Engineer: The target is an ATP-cone domain-containing protein from Candidatus Woesebacteria, or possibly one domain of it: MGILRVKKKDGSEEDFDKGKITAGVIKSGASEEEAEKVVQEVEIWANTVEGGVVSTDEIAAKVVESLLGVNLKASTSFEEYRKTKTSESN

The starting design is an 89-residue minibinder: MSEKERREREEEAEALRRLLAYYIHNNFVENGGPTPEQRRAIEKIMENAKELGIASEETERIIEGLMREARRNPGMSEEEVLEKVSRIL

Structure prediction before any mutation:
């Protein structure tokens, strides 16, 4: 299972779900093509992380960094949406 | 410059202000400092601001000062950070 692991605030780990990232990016106003580019960049970065474990905050920062290169409004919406609607879960 | 282009540039400027204020508040007030990836996101925000013409090297120094202020003031709200960012950018 060469699957990236995500470390949550409580110390537990779960498998990385790129489908969640894709959906969040599209919900933020990005096109499907832009979302695919962002997810690819996130996966490439994540595969460079020694140990294969990243935090949810690091993933979010990488998503924002990638979105700033393709769709600035979506980058802002992504963080605002996470903060106001779903931030409690992570 | 067209009306559409002017509107888009102002939207971009406001987006950068809000995103920067969020990262300053979240990383320097809430979390005690950014991770390397969060630092890179802040750097990318400032690159965009310079390209848009709302930031310079002096602006960067002022923002670094705001980040230090935010770290020392855990009661600072995101709205207060945004007000300060908006005066700088």

Where do they meet?

Analyst: On a helical face of the target, where nonpolar Ala61, Val64, Leu68 and Leu72 lie among charged residues such as Asp57, Glu65, Lys73, Glu79 and Glu80. The binder engages it mainly through helices 1 and 2. All the structures and effects here are computed predictions, with no experiment to confirm them.

Engineer: What does p.Glu12Val/p.Leu19Ser do in the binder's first helix?

Analyst: Predicted affinity falls sharply. Originally, binder Glu12 rests against target Leu72, while binder Leu19 nestles among target Val64, Leu68, Thr76 and Glu79. The variant has no reliable placement. Small, polar serine probably cannot fill the leucine's space, though the two mutations are not separated.

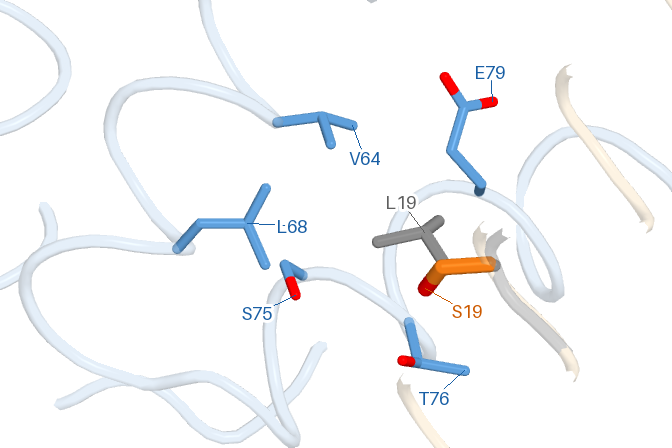
The p.Leu19Ser mutation is overlaid on the earlier pose, with the old side chain gray, the new one orange, and target Val64, Leu68, Thr76 and Glu79 blue. Each close-up shows one of several predicted models, with close polar atoms joined by dashes; the text counts only contacts that most of the models share.

Engineer: And p.Glu11Leu/p.Arg18Met/p.Glu37Asp/p.Arg40Ser, across helices 1 and 2?

Analyst: The modelled interaction gets much weaker. Beforehand, binder Glu11 and Arg40 form salt bridges with target Lys73 and Glu65 respectively, binder Glu37 hydrogen-bonds to target Trp45, and binder Arg18 grazes target Glu80. The new contacts are uncertain. Removing several complementary charges together may be the cost, but no single mutation can be blamed.

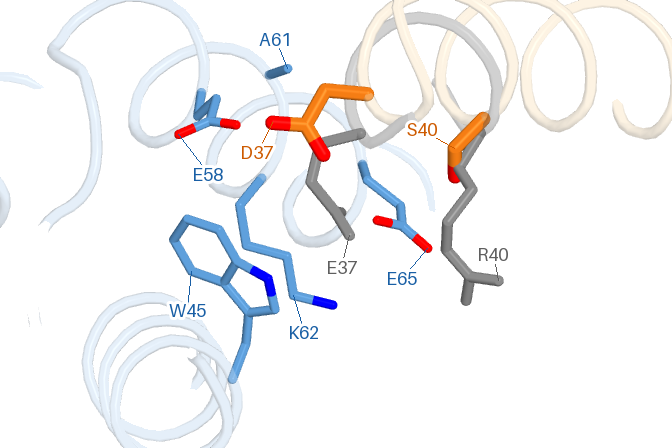
The mutations p.Glu37Asp/p.Arg40Ser are overlaid on the earlier pose near target Trp45, Glu58 and Glu65.

Engineer: What about p.Glu11Asp by itself?

Analyst: Predicted affinity holds about steady, so the start remains the running best. Aspartate keeps the charge but is one carbon shorter, and the salt bridge to target Lys73 disappears. That suggests this bridge contributes little.

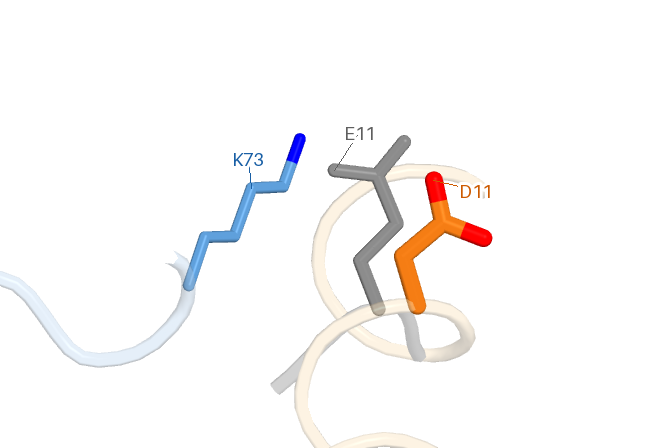
The p.Glu11Asp mutation is shown beside target Lys73.

Engineer: How does p.Asn48Gln/p.Met67Lys fare?

Analyst: The modelled interaction is essentially unchanged, and neither mutation is kept. In helix 2, Asn48 only brushes target Leu68 and Leu72, whereas the longer glutamine hydrogen-bonds to the backbone of that Leu68. Position 67, in helix 3, has no steady target contact either way. Other contacts shift, including a new salt bridge from binder Arg18 to target Glu80, without a net benefit.

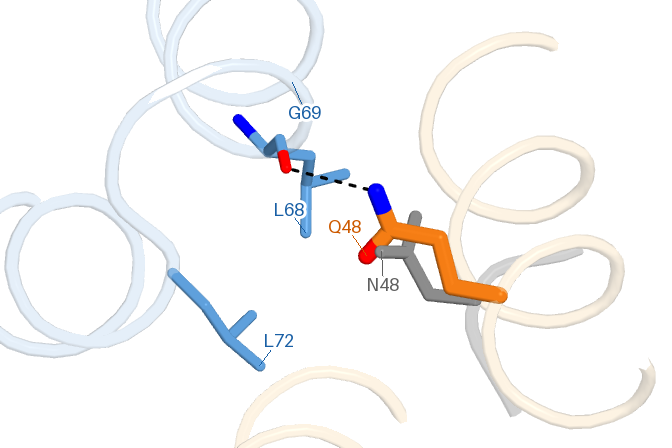
The p.Asn48Gln mutation appears with target Leu68, Gly69 and Leu72.

Engineer: What happens with p.Leu16Glu in helix 1?

Analyst: Predicted affinity falls steeply. Binder Leu16 lies against target Leu72, and with glutamate there the binder finds no dependable pose. A likely reason is that a carboxylate gives up water to meet a leucine that offers it no polar partner.

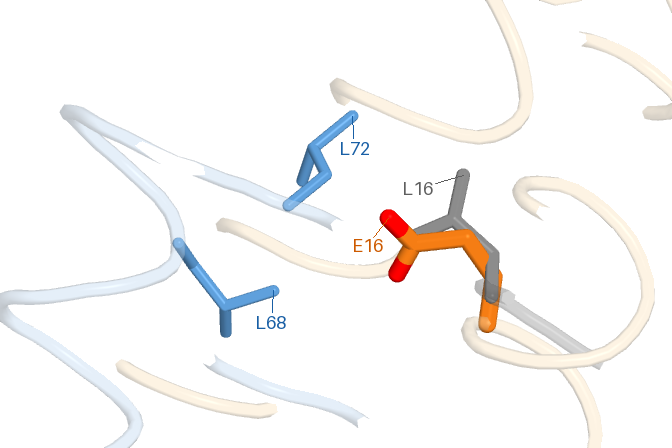
Target Leu68 and Leu72 are drawn beside p.Leu16Glu.

Engineer: And p.Leu16Arg/p.Arg40Gln?

Analyst: The modelled interaction becomes far weaker. This variant replaces both the leucine touching target Leu72 and the arginine paired with target Glu65, and its position on the target is unresolved. Either loss could contribute.

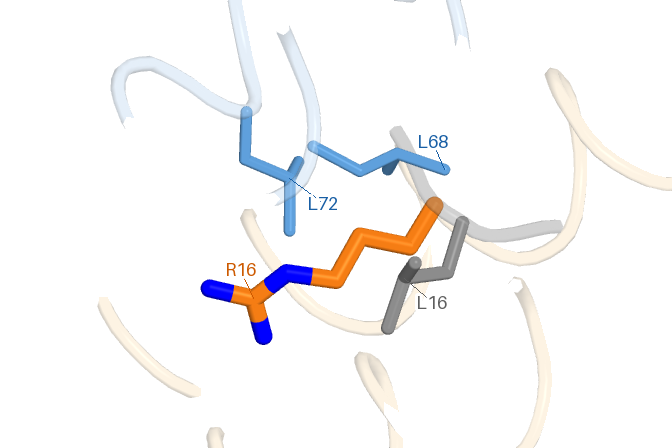
The p.Leu16Arg mutation is overlaid on the earlier pose by target Leu68 and Leu72.

Engineer: What about p.Leu16Lys alone?

Analyst: Predicted affinity again falls a long way, with no trustworthy arrangement to replace the contact with target Leu72. Since both charge signs do badly, binder position 16 appears to need a nonpolar side chain.

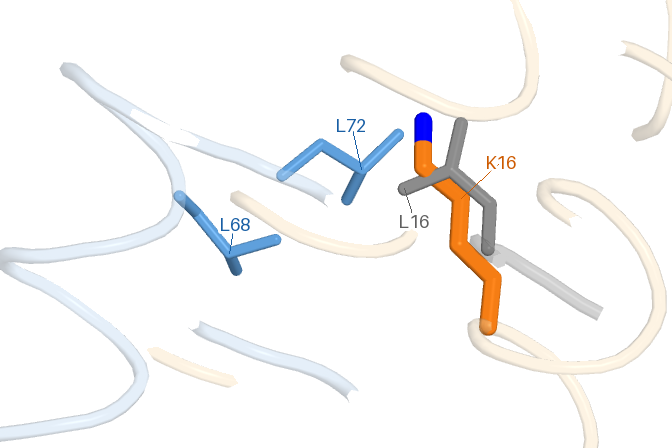
The p.Leu16Lys mutation is shown with target Leu68 and Leu72.

Engineer: What does p.Ile62Lys do in helix 3?

Analyst: The modelled interaction gets stronger, and this variant becomes the running best. Neither isoleucine nor lysine touches the target consistently, so the contacts do not explain the gain.

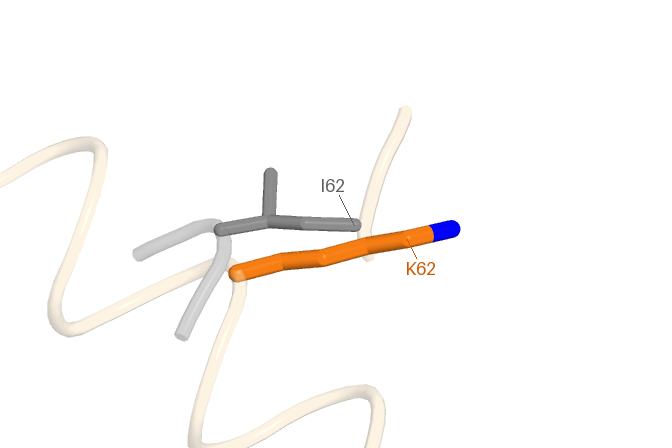
The p.Ile62Lys mutation is shown with no target residue near enough to draw.

Engineer: On that background, how does p.Gln38Glu fare?

Analyst: Predicted affinity falls. Gln38, in binder helix 2, sits against target Ala61. Glutamate loses that contact and puts a negative charge near target Asp57, which may be unfavorable. Elsewhere, binder Leu19 loses target Leu68, while binder Tyr22 gains a hydrogen bond to target Arg82.

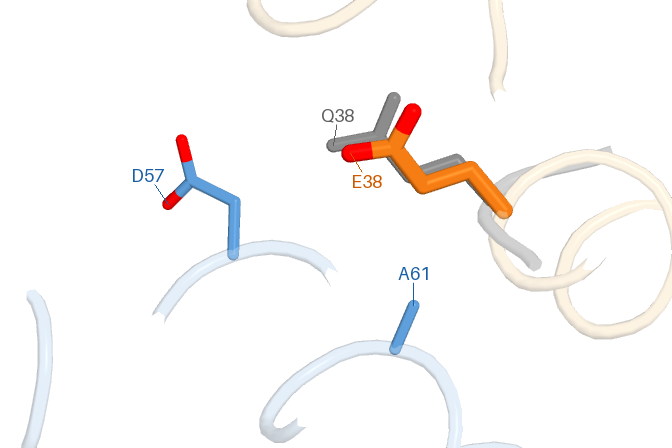
Target Asp57 and Ala61 are drawn near p.Gln38Glu.

Engineer: And the combination p.Gln38Glu/p.Ile42Leu?

Analyst: The modelled interaction is weaker than with the running best. This time the glutamate retains the contact with target Ala61, and binder position 42 has no steady target contact before or after. The contacts offer no clear cause, so repulsion from target Asp57 is at most a tentative explanation for these two variants.

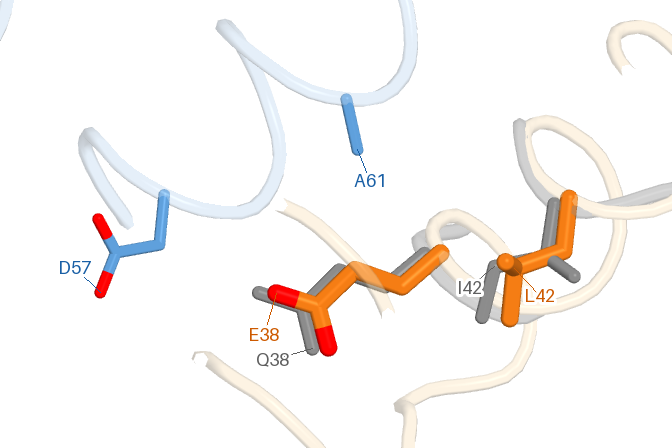
The mutations p.Gln38Glu/p.Ile42Leu appear with target Asp57 and Ala61.

Engineer: What comes of p.Tyr22Lys in helix 1?

Analyst: Predicted affinity stays about level, and the mutation is not carried forward. The tyrosine lies along target Glu79 and Lys83, while lysine leans on target Glu80. Binder Tyr23 loses its hydrogen bond to target Glu79, and binder Arg40 its bridge to target Glu65. An aromatic ring seems optional at position 22.

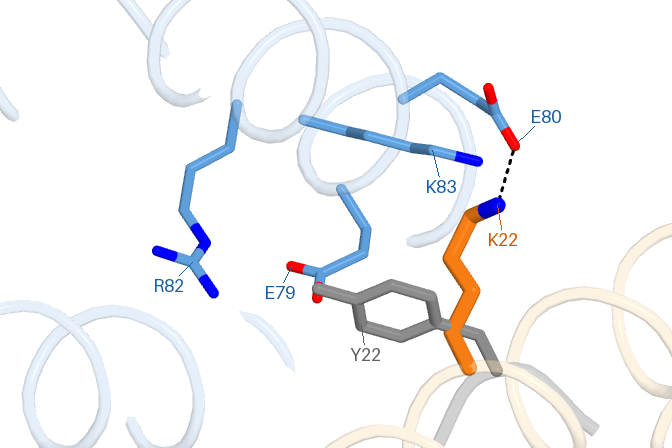
The p.Tyr22Lys mutation is shown among target Glu79, Glu80, Arg82 and Lys83.

Engineer: And p.Ile45Leu in helix 2?

Analyst: The modelled interaction gets far weaker. Binder Ile45 only skims target Leu68, yet the leucine variant cannot be placed reliably. So slight a contact does not explain this. Moving the side chain's branch point might disturb the binder's own packing.

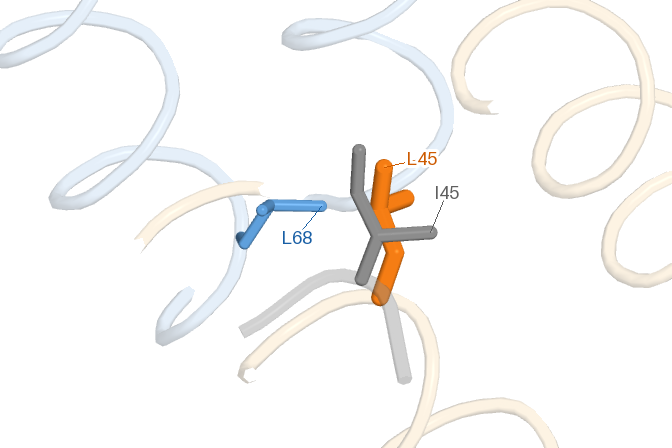
Target Leu68 is drawn beside p.Ile45Leu.

Engineer: What does p.Tyr23Met do?

Analyst: Predicted affinity rises, making this the running best. In helix 1, the tyrosine touches target Ala61 and Glu79 and hydrogen-bonds to the latter. Methionine gives up that bond and fits against target Val64 and Glu79. The backbone of binder Ala15 gains a hydrogen bond to target Thr76, although binder Leu19 loses target Leu68 and binder Arg40 its salt bridge. A flexible nonpolar chain may let the helix settle differently.

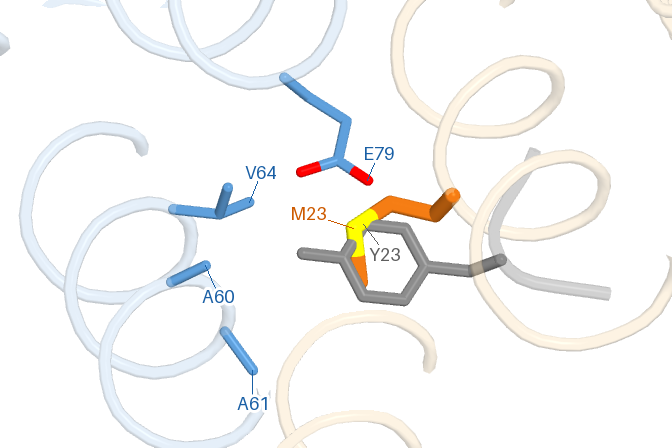
The p.Tyr23Met mutation appears with target Ala60, Ala61, Val64 and Glu79.

Engineer: How about p.Arg7Lys/p.Tyr22Met/p.Asn26Lys/p.Glu37Ala?

Analyst: The modelled interaction gets stronger, and all four join the running best. Binder position 7 has no steady target contact either way. Binder Met22 keeps the tyrosine's contacts with target Glu79 and Glu80, exchanging target Thr76 for Lys83. Binder Lys26 loses the asparagine's hydrogen bonds to target Glu79 and approaches the like charges of target Lys9 and Arg82. Binder position 37 moves from target Trp45 to Glu58.

Binder Arg18 and Arg40 also gain salt bridges to target Glu80 and Glu65 respectively. A more positive binder may suit this glutamate-rich face, but no one mutation can take the credit.

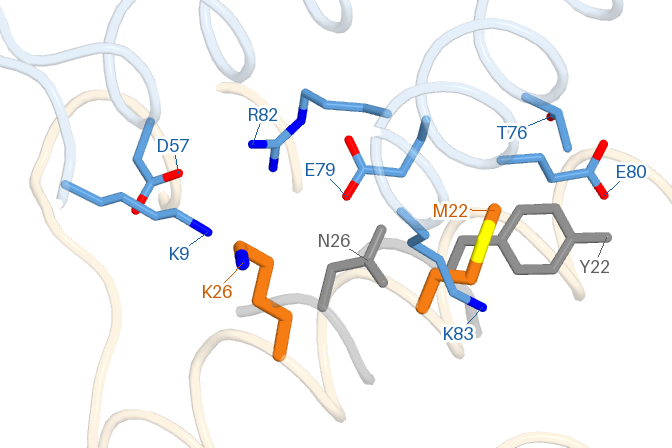
The mutations p.Tyr22Met/p.Asn26Lys are shown with target Lys9, Glu79, Glu80, Arg82 and Lys83.

Engineer: What happens with p.Met23Tyr/p.Gln38Glu?

Analyst: Predicted affinity rises, and both mutations are carried forward. By now binder Met23 makes only glancing contact with target Glu79. The restored tyrosine reaches target Ala61, Val64 and Glu79 and regains its hydrogen bond, while binder Lys26 forms a salt bridge with that same glutamate. Binder Glu38 keeps the contact with target Ala61 but sits near the negative target Asp57.

Earlier comparisons favored methionine at 23 and glutamine at 38, so the surrounding sequence seems to matter. The glutamate could be helping or merely tolerated.

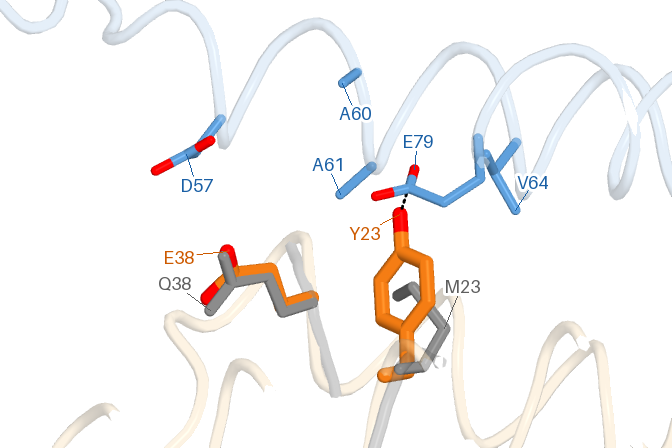
The mutations p.Met23Tyr/p.Gln38Glu appear with target Asp57, Ala61, Val64 and Glu79.

Engineer: And p.Ala41Leu in helix 2?

Analyst: The modelled interaction gets weaker. Alanine touches target Ala61, and leucine extends to target Val64 and Glu65 as well. However, binder Tyr23 loses target Ala61, binder Ala15 shifts from target Thr76 to Lys73, and binder Lys26 switches from target Glu79 to Asp57. The added bulk probably displaces its neighbors.

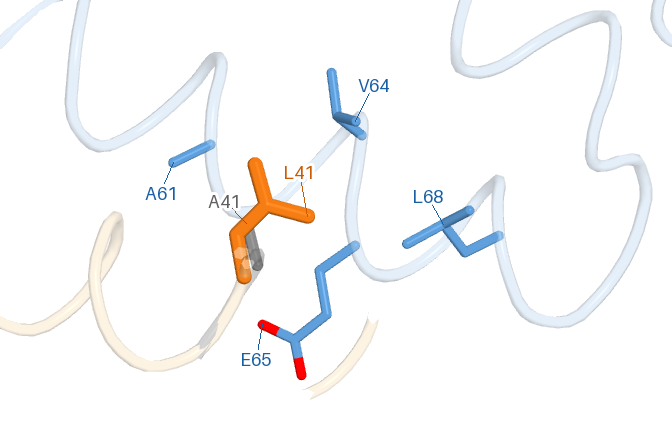
The p.Ala41Leu mutation is shown against target Ala61, Val64, Glu65 and Leu68.

Engineer: What about p.Glu38Tyr/p.Lys44Val, in the same helix?

Analyst: Predicted affinity falls heavily. Tyrosine removes the like-charge pairing and lies against target Asp57 and Ala61. Valine retains the lysine's contacts with target Glu65 and Leu68, but lacks its positive charge. Binder Ala41 loses target Ala61, and binder Asn48 loses target Leu72. Helix 2 may sit less snugly, though the two mutations' shares are unknown.

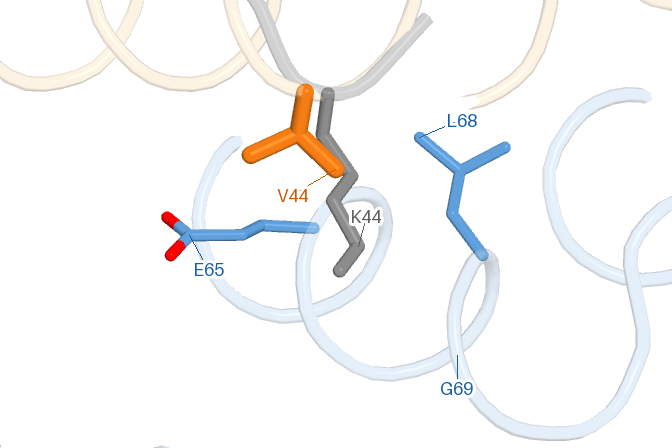
Target Glu65, Leu68 and Gly69 are drawn around p.Lys44Val.

Engineer: Which design is best overall?

Analyst: The one carrying p.Arg7Lys/p.Tyr22Met/p.Asn26Lys/p.Glu37Ala/p.Gln38Glu/p.Ile62Lys. Its predicted affinity is far above the start's, and its interface is modelled with confidence.

Its sequence is: MSEKERKEREEEAEALRRLLAMYIHKNFVENGGPTPAERRAIEKIMENAKELGIASEETERKIEGLMREARRNPGMSEEEVLEKVSRIL

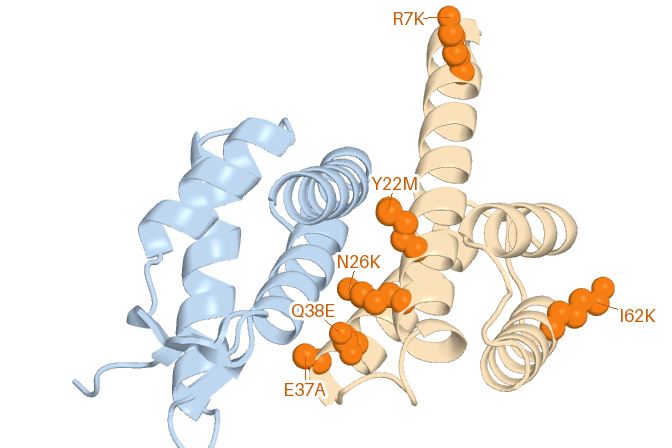
The whole final complex shows the target in pale blue and the binder in pale orange, with side chains that differ from the start as orange spheres.

Engineer: What does this target want from a binder?

Analyst: The predictions favor a nonpolar center on helix 1, with binder Leu16 against target Leu72 and binder Leu19 among target Val64, Leu68 and Thr76. Binder position 23 suits a large, mostly nonpolar side chain reaching target Val64 and Glu79, either tyrosine or methionine depending on its neighbors. On helix 2, they favor a small residue at 41 and isoleucine at 45.

Around that center, the best model pairs positive binder Arg18, Lys26 and Arg40 with target Glu80, Glu79 and Glu65 respectively, although none of these bridges is shown to be essential. Binder positions 11 and 22 allow some variation, and binder Lys62 is favored without steady target contact.

The predictions argue against charge at binder position 16, bulk at 41, and the pairings of Val12 with Ser19 and Tyr38 with Val44. Glutamate at 38 calls for caution, since it features in a gain only alongside the restored Tyr23 in the later background.